Engineer: The target is a cupin type-2 domain-containing protein from a Poribacteria bacterium: MPIIHWRDAVTRPRGDDPDGFAKQFVNRDMGATKLQMHVSSISPGKRAHPPHKHVEEEIMYVLSGSGTMQIDEEFTEVGKDSATFLPSWVFHGIENTGDEMLTYMVILEPKREE

The starting antibody Fv, numbered sequentially along each chain: VH: QVQLVQSGAEVKKPGSSVKVSCKASGGSLFELGVSWVRQAPGQGLEWMGWIMDPVEKTNYAQKFQGRVIITADESSNTAYMELNSLKSEDTAVYYCAKLSYVPSGGPGSKVYLLLGIWGQGTMVTVSS VL: DIVLTQTPLSLPVSLGDQASISCRSSQSLEDEDGNSLLHWYLQKPGQSPKLLIYKASERASGVPDRFSGSGSGTDFTLKISRVEAEDLGVYFCSQPIKSFRTTFGAGTKLELK

Modelled complex:
């Protein structure tokens, strides 16, 4: 199905964040070969995962709330309508440093097949 | 709430090394990182260095470059500070402090770090 | 390197007095948004330092409103409106601007006359 509405997206819980979730919109199961997209929502003081780096280029777009984006040793506040481009191998992370849910869209290259 | 617990006091001979541990509970130590600060008896605070990111980035004060090694074990949520070639002037209380965000002015603002939560301190005495 | 100069180094007071501590920086501590990145710590006798004021004027959680910070640029002041026994100790100013390399002032010891 090329069109997925929010309420119909596969939703996965976050392990240590009972109110957190990830919604899957574009992945290999749909036949995507060059794009992946999901939406993450995380509670105040939480992250979806520890900061990391990877070969895949990534975009993060904040839909609501506010947080702190780490890019290498630089930290920047982000909020609604903030867009971040993460080149290959750039160390990065995002944390909800605000008072409400931080919800952001993630677009990236799919993990490379061997 | 995050709490930092450091290893116990040590007495060392000149020329030896010391390795102080700093274990966190109530939150991850390595989502931002850890600084080490020392305080000689009756003296002020002296920053030694920090480790940021799981084991990939360190930054040392010039005074300690070549003598200090700051490391981390993410699986045990523990940071370490090793100081080599000890001298009597290295007698001090050594603190670890978790890096914490300074609240910023809104989206697009640069975010700075400060030393938010401190450990209880570890006394290291260097005497012959 | 940024140098922080605190005055006085020792401040004898009576309980109930107003106290004022100065911190001067060798370089501006303003960020591009106009925030002053100067923090104050209190180290009570026998304890580790604790954050008191951040960004020159913002009280950390649980800090009584008798503590106030002010200043901008290179000149900063911490005031205590009515000194209580629990306020005795050493006050340090601090800045983390360049690559988060922290610098401390030498400290101001607040002590009874």
């Amino acid at each position: 199905m090329p069109i997925i509405h929010w309420r119909d997206a596969v939703t996965r819980p976050r392990g240590d964040d009972p109110d957190g979730f990830a919604k899957q919109f574009v992945n290999r199961d749909m036949g995507a070969t060059k794009l992946q997209m999901h939406v993450s929502s995380i509670s105040p003081g939480k992250r979806a995962h520890p900061p990391h780096k990877h070969v895949e280029e990534e975009i993060m777009y904040v839909l609501s709330g506010s947080g702190t984006m780490q890019i290498d040793e630089e930290f920047t506040e982000v909020g609604k309508d903030s867009a971040t481009f993460l080149p290959s191998w750039v160390f990065h992370g995002i944390e909800n440093t605000g008072d409400e849910m931080l919800t952001y869209m993630v677009i990236l290259e799919p993990k490379r097949e061997e | 709430q995050v709490q930092l617990v450091q290893s116990g006091a040590e007495v060392k001979k000149p020329g030896s090394s010391v390795k102080v541990s700093c274990k966190a509970s109530g939150g991850s130590l390595f989502e931002l990182g850890v600084s080490w600060v020392r305080q000689a008896p009756g003296q002020g605070l002296e920053w030694m260095g920090w480790i940021m990111d799981p084991v990939e980035k360190t930054n040392y004060a010039q005074k300690f470059q070549g003598r200090v090694i700051i490391t981390a074990d993410e699986s045990s949520n523990t940071a370490y500070m090793e100081l080599n070639s000890l001298k009597s002037e290295d007698t001090a209380v050594y603190y670890c402090a978790k890096l914490s965000y300074v609240p910023s002015g809104g989206p697009g603002s640069k975010v700075y770090l400060l030393l938010g939560i401190w450990g209880q301190g570890t006394m290291v005495t260097v005497s012959s | 390197d940024i140098v922080l100069t605190q005055t006085p180094l020792s401040l004898p007071v009576s309980l109930g007095d107003q106290a004022s501590i100065s911190c001067r920086s060798s370089q501006s501590l303003e960020d591009e948004d106009g925030n002053s990145l100067l923090h104050w710590y209190l180290q009570k006798p026998g304890q580790s330092p604790k954050l008191l004021i951040y960004k020159a004027s913002e009280r950390a959680s649980g800090v009584p409103d008798r503590f106030s910070g002010s200043g901008s640029g290179t000149d900063f002041t911490l005031k205590i409106s009515r000194v209580e026994a629990e306020d005795l100790g050493v006050y340090f100013c601090s800045q983390p601007i360049k690559s988060f390399r922290t610098t401390f002032g030498a400290g101001t010891k607040l002590e009874l006359k």

Analyst: Every structure and outcome here is a computed prediction, not a measurement.

Engineer: I can only afford variants that improve binding. Does heavy-chain Gly106Ala/Lys110Arg qualify?

Analyst: In CDR-H3, Gly106's backbone hydrogen-bonds to target Glu77, and Lys110 salt-bridges target Glu74. It doesn't qualify; predicted binding falls sharply. No reliable pose emerges, so neither mutation can be singled out.

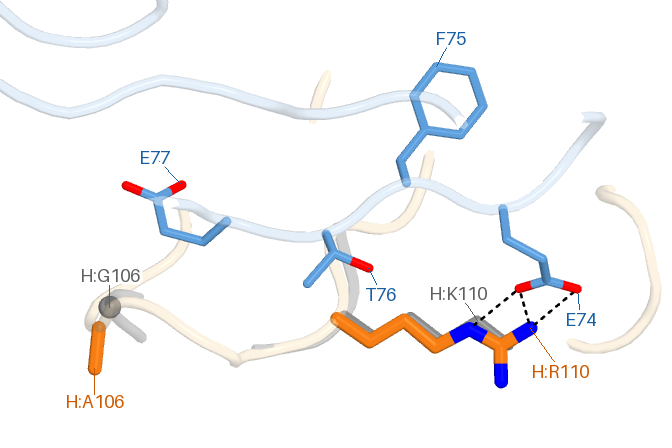
Heavy-chain Gly106Ala/Lys110Arg beside target Glu74 through Glu77, with old side chains gray, new ones orange and target residues blue. These views use one predicted model apiece and draw its polar contacts as dashes; only those that persist from model to model count as bonds in the text.

Engineer: Is heavy-chain Pro54Ile harmful or helpful?

Analyst: Pro54, in CDR-H2, grazes target Phe91. The mutation is predicted to help, giving the current lead. Ile54 rests against target Pro51, while heavy-chain Met52, Val55 and Glu56 gain contacts with target Glu73, Asp72 and Phe91, respectively. Removing proline may let the loop settle closer. Heavy-chain Glu31 loses a backbone hydrogen bond to target Arg47 but escapes the like charge of target Glu95.

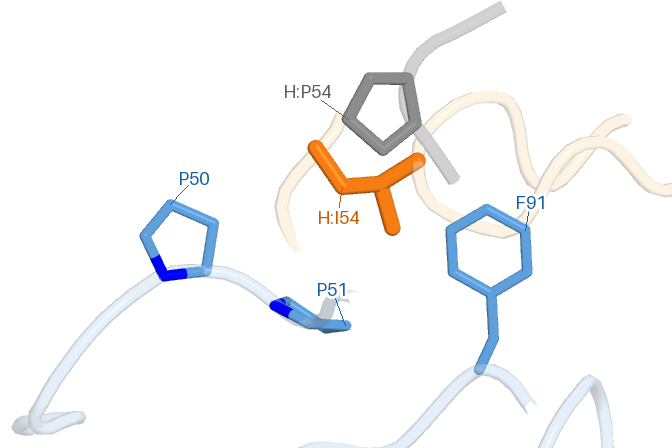
Heavy-chain Pro54Ile with target Pro50, Pro51 and Phe91.

Engineer: Should I expect heavy-chain Tyr101Ser/Gly105Gln to boost binding?

Analyst: In CDR-H3, Tyr101 hydrogen-bonds to target Arg47 and Glu95 and lies against Thr68, Phe75 and Thr97; Gly105 brushes target Glu77. No, expect a steep decline. The pose is uncertain, though losing the well-connected tyrosine is a plausible cause.

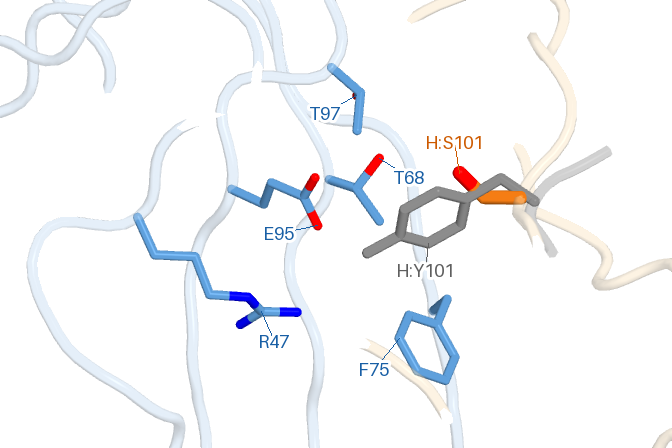
Heavy-chain Tyr101Ser with target Arg47, Phe75 and Glu95.

Engineer: What consequence does heavy-chain Tyr101Ser/Leu113Ala have?

Analyst: Both original CDR-H3 residues touch target Phe75. Predicted binding becomes much weaker, with no dependable pose. Shrinking both probably leaves that ring poorly covered.

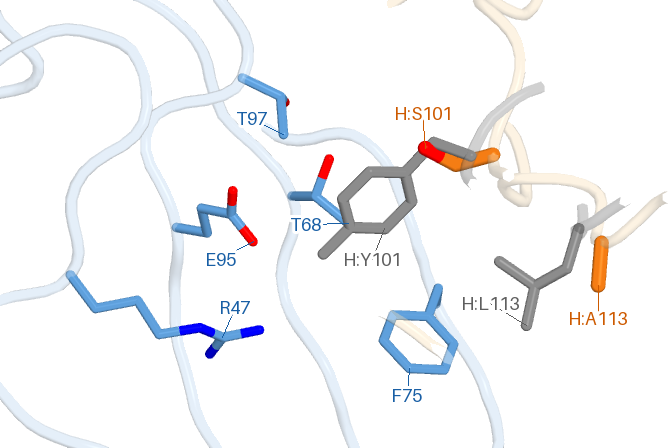
Heavy-chain Tyr101Ser/Leu113Ala with target Thr68, Phe75 and Glu95.

Engineer: Tell me plainly whether heavy-chain Pro103Phe helps or harms.

Analyst: Pro103, in CDR-H3, has no consistent target contact. Neither, really, in the prediction, so the current lead stays. Phe103 reaches target Glu77 and Thr97, while backbone hydrogen bonds from heavy-chain Ser104 and Gly105 replace the serine's side-chain bond to Glu77. These changes apparently balance out.

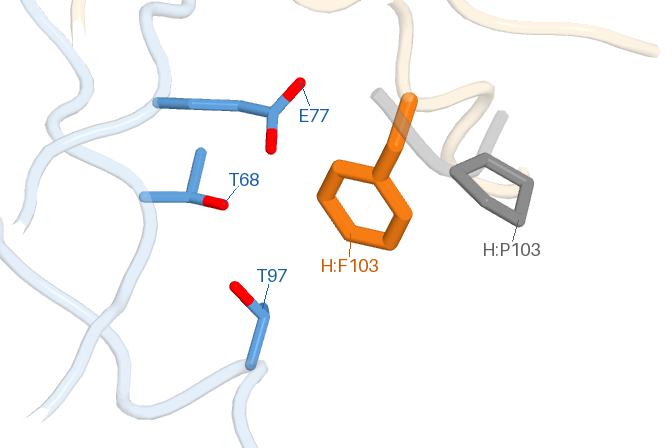
Heavy-chain Pro103Phe with target Thr68, Glu77 and Thr97.

Engineer: Does heavy-chain Ser104Gly/Gly106Lys qualify for my budget?

Analyst: Both original residues hydrogen-bond to target Glu77, Gly106 through its backbone. It qualifies; predicted binding rises, and this becomes the current lead. Both bonds disappear, and Lys106 only skims Glu77, so the contacts don't explain the gain. Positive charge near this acidic surface may contribute.

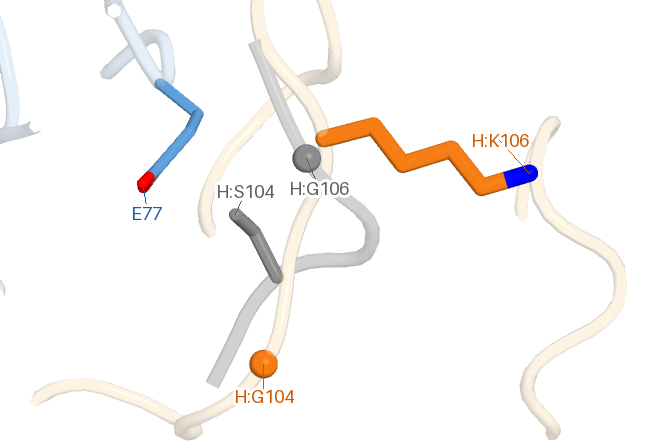
Heavy-chain Ser104Gly/Gly106Lys with target Glu77.

Engineer: Is heavy-chain Gly108Arg with light-chain Phe100Tyr harmful or helpful?

Analyst: Gly108 pairs backbone to backbone with target Glu77, on a strand; Phe100, in CDR-L3, touches target Phe75. The pair is predicted to be very harmful. Arg108 keeps the backbone bond, and Tyr100 hydrogen-bonds to the backbone of target Glu73, leaving no obvious cause.

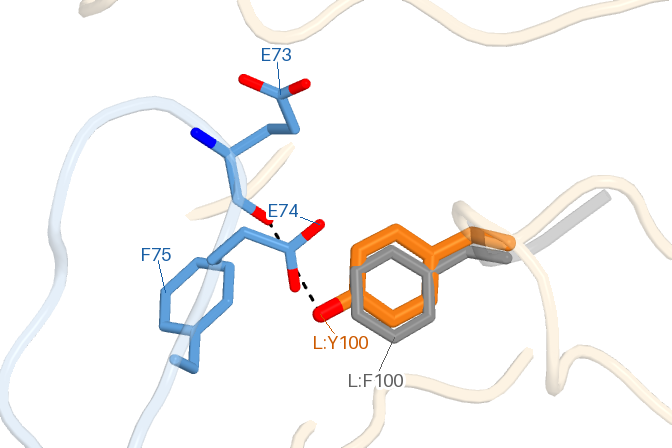
Light-chain Phe100Tyr with target Glu73, Glu74 and Phe75.

Engineer: Should I expect a boost from heavy-chain Lys57Asn/Leu113Ile?

Analyst: Lys57, in CDR-H2, lies against target Asp72 and Glu73, and Leu113 against target Phe75. No, expect a large decline. Without a trustworthy pose, I can only suspect lost charge complementarity or a poorer fit from isoleucine's branching.

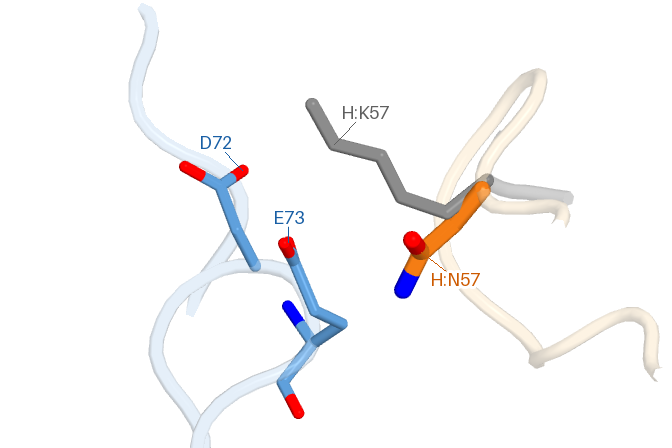
Heavy-chain Lys57Asn, overlaid on the earlier pose, with target Asp72 and Glu73.

Engineer: What does heavy-chain Glu31Asp/Ser109Ala do to binding?

Analyst: Glu31, in CDR-H1, grazes target Arg47, and Ser109 shares a backbone hydrogen bond with target Glu77. Modelled binding becomes weaker. Both contacts persist, so they don't account for the loss.

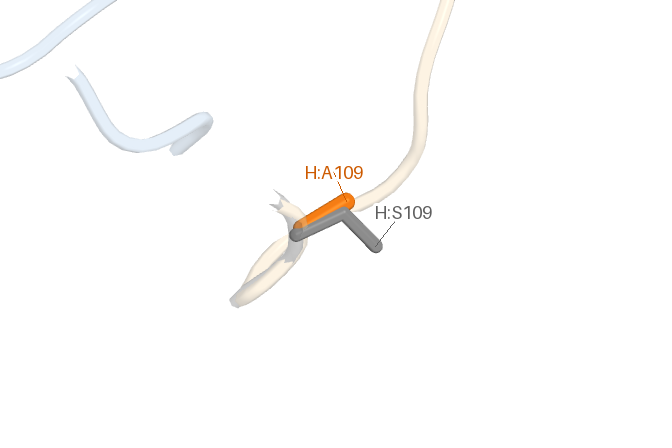
Heavy-chain Ser109Ala, with no target residue near enough to draw.

Engineer: Plainly, does heavy-chain Tyr101Arg with light-chain Phe100Val help or harm?

Analyst: Both rings touch target Phe75, and Tyr101 also hydrogen-bonds to target Glu95. Neither, really; predicted binding is similar, and the current lead stays. Arg101 salt-bridges Glu95 but approaches positively charged target Arg47, while Val100 meets target Glu73. Heavy-chain Lys110 loses its salt bridge, and heavy-chain Val111 its contact with target Thr68. Gains may offset losses.

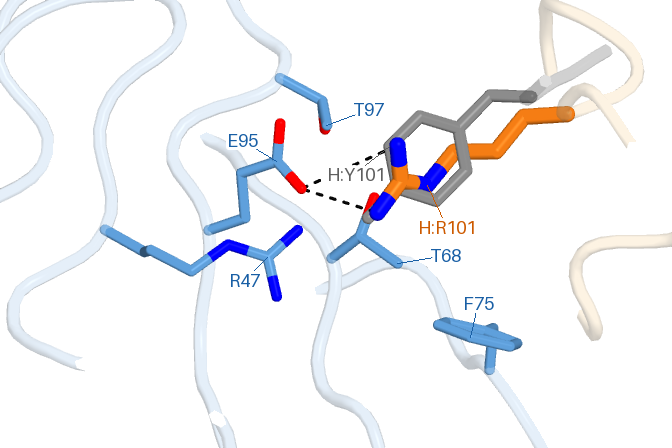
Heavy-chain Tyr101Arg with target Arg47, Phe75 and Glu95.

Engineer: Does light-chain Phe100Tyr alone earn a place in my budget?

Analyst: This again replaces a ring touching target Phe75. It doesn't; predicted binding is flat, so Phe100 stays. The new hydroxyl bonds to target Glu73's backbone without evident benefit. That points to heavy-chain Gly108Arg as the likely problem in the earlier paired step.

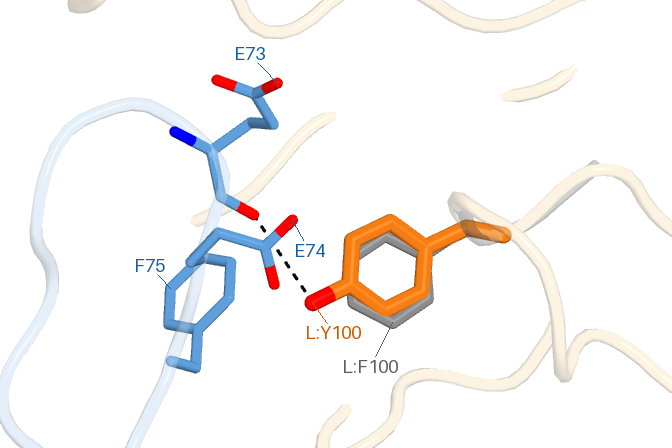
Light-chain Phe100Tyr beside target Glu73 through Phe75.

Engineer: Is heavy-chain Val111Tyr with light-chain Phe100Lys helpful or harmful?

Analyst: Val111 nestles among target Thr68, Phe75, Thr76 and Glu77 and pairs with Phe75's backbone; Phe100 touches that same residue. The prediction is severely harmful, with no settled pose. Tyrosine may be too bulky, and lysine may suit the aromatic patch poorly.

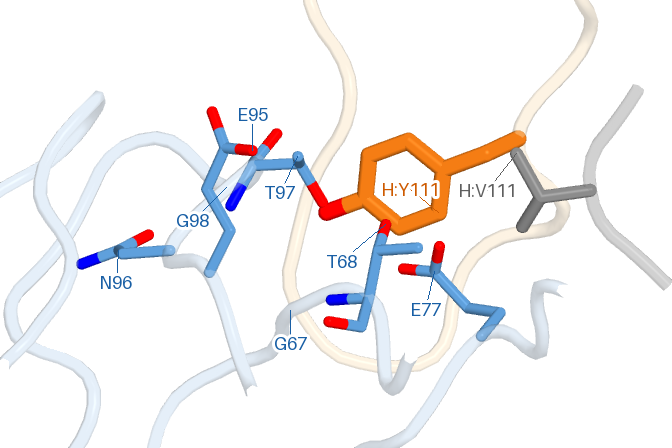
Heavy-chain Val111Tyr, overlaid on the earlier pose, with target Thr68, Glu77 and Thr97.

Engineer: Should I expect heavy-chain Gly108Thr/Val111Gln to boost binding?

Analyst: The original residues pair with the target backbone at Glu77 and Phe75, respectively. No, expect a sharp decline. The pose is unresolved, but branching at the glycine site or a longer polar replacement for valine could disturb that pairing.

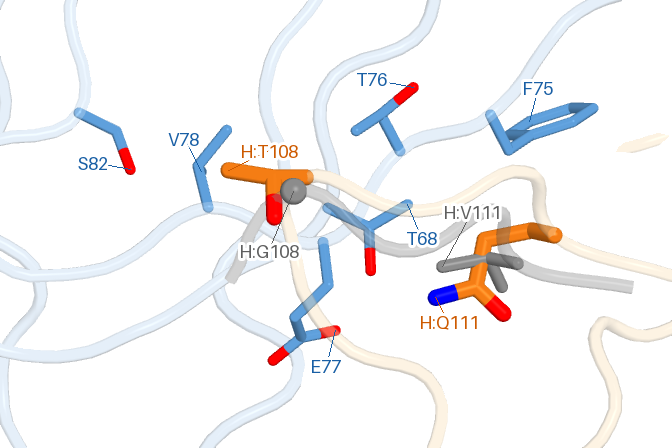
Heavy-chain Gly108Thr/Val111Gln, overlaid on the earlier pose, with target Thr68, Phe75 and Glu77.

Engineer: What consequence does heavy-chain Pro107Ala/Gly108Ser have?

Analyst: Pro107 sits against target Val78 and Gly79, beside Gly108's bond to target Glu77. Predicted binding becomes far weaker. Ser108 keeps the bond, but Ala107 makes only glancing contacts, the pose shifts, and light-chain Phe100 leaves target Phe75. Lost packing or lost glycine flexibility could be responsible.

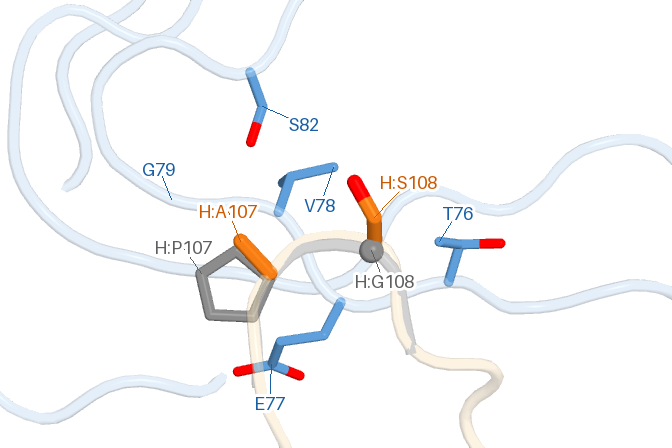
Heavy-chain Pro107Ala/Gly108Ser with target Glu77, Val78 and Gly79.

Engineer: Tell me plainly whether heavy-chain Gly105Asn/Pro107Ile helps or harms.

Analyst: Gly105 scarcely reaches target Glu77, and Pro107 covers target Val78 and Gly79. It helps, by prediction, and becomes the current lead. Asn105 now rests against Glu77, and Ile107 retains proline's contacts. Fuller packing may explain it, though neither mutation is isolated.

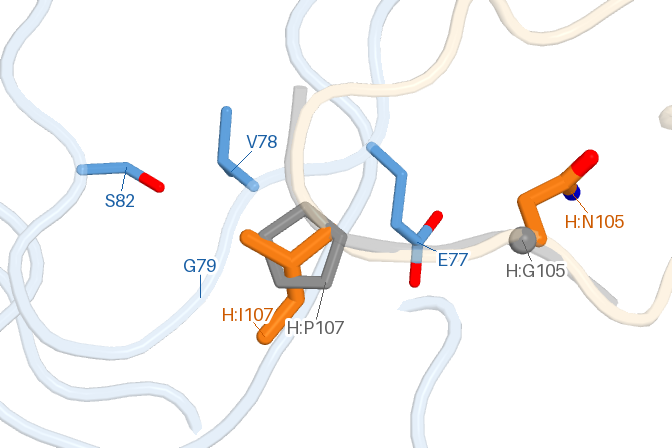
Heavy-chain Gly105Asn/Pro107Ile with target Glu77, Val78 and Gly79.

Engineer: Does heavy-chain Val55Ile/Tyr101Arg qualify for my budget?

Analyst: Val55 touches target Asp72 and Phe91; Tyr101 bonds to target Arg47 and Glu95 and covers Phe75. It doesn't; predicted binding goes down. Ile55 adds contact with target Glu73, and Arg101 again bridges Glu95 near Arg47's like charge. Heavy-chain Lys57 trades target Asp72 for a salt bridge to Glu73. At target Glu77, heavy-chain Gly104 gains a backbone bond while Asn105 loses its packing. Arg101 appeared in a neutral step earlier, so it can't simply take the blame.

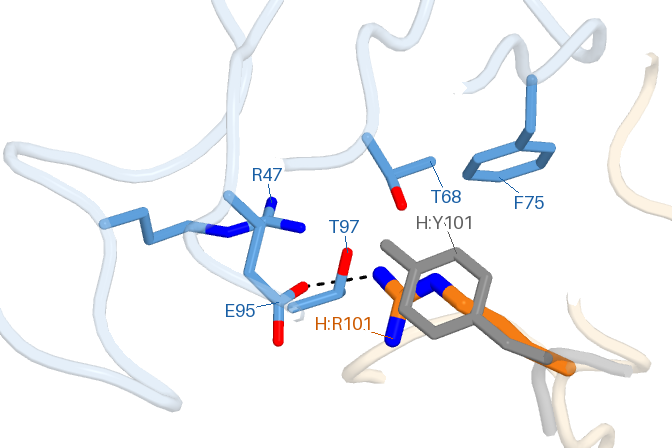
Heavy-chain Tyr101Arg among target Arg47, Thr68, Phe75 and Glu95.

Engineer: Which design is best overall?

Analyst: Heavy-chain Pro54Ile/Ser104Gly/Gly105Asn/Gly106Lys/Pro107Ile, which has a confidently modelled interface and is predicted to bind far better than the start: VH: QVQLVQSGAEVKKPGSSVKVSCKASGGSLFELGVSWVRQAPGQGLEWMGWIMDIVEKTNYAQKFQGRVIITADESSNTAYMELNSLKSEDTAVYYCAKLSYVPGNKIGSKVYLLLGIWGQGTMVTVSS VL: DIVLTQTPLSLPVSLGDQASISCRSSQSLEDEDGNSLLHWYLQKPGQSPKLLIYKASERASGVPDRFSGSGSGTDFTLKISRVEAEDLGVYFCSQPIKSFRTTFGAGTKLELK

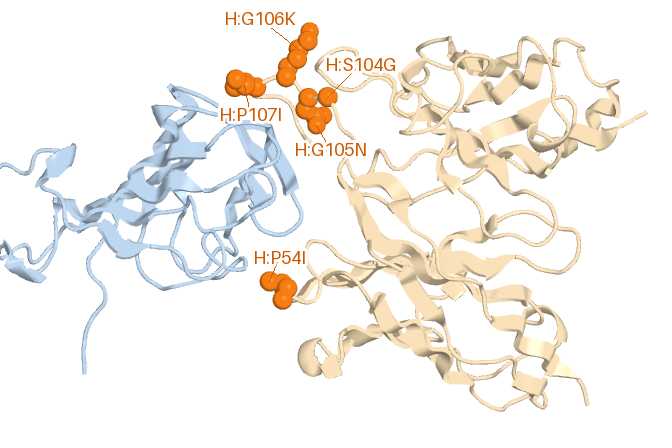
The final complex, with the target pale blue, the binder pale orange and mutated side chains as orange spheres.

Engineer: What does this target want from a binder?

Analyst: The predictions favor backbone pairing from heavy-chain Gly108, Ser109 and Val111 to the target strand at Phe75 and Glu77. They surround target Phe75 with hydrophobic side chains: heavy-chain Leu32, Met52, Tyr101, Val111 and Leu113, plus light-chain Phe100. Tyr101 adds hydrogen bonds, while heavy-chain Lys110 and Glu56 complement the charges of target Glu74 and Lys53.

They also favor isoleucine at heavy-chain 54 and leave room to reshape heavy-chain 104 through 107, keeping nonpolar bulk at 107. They argue against replacing heavy-chain Gly108, enlarging Val111, trimming Tyr101 to serine or altering Leu113, although each warning comes from paired mutations.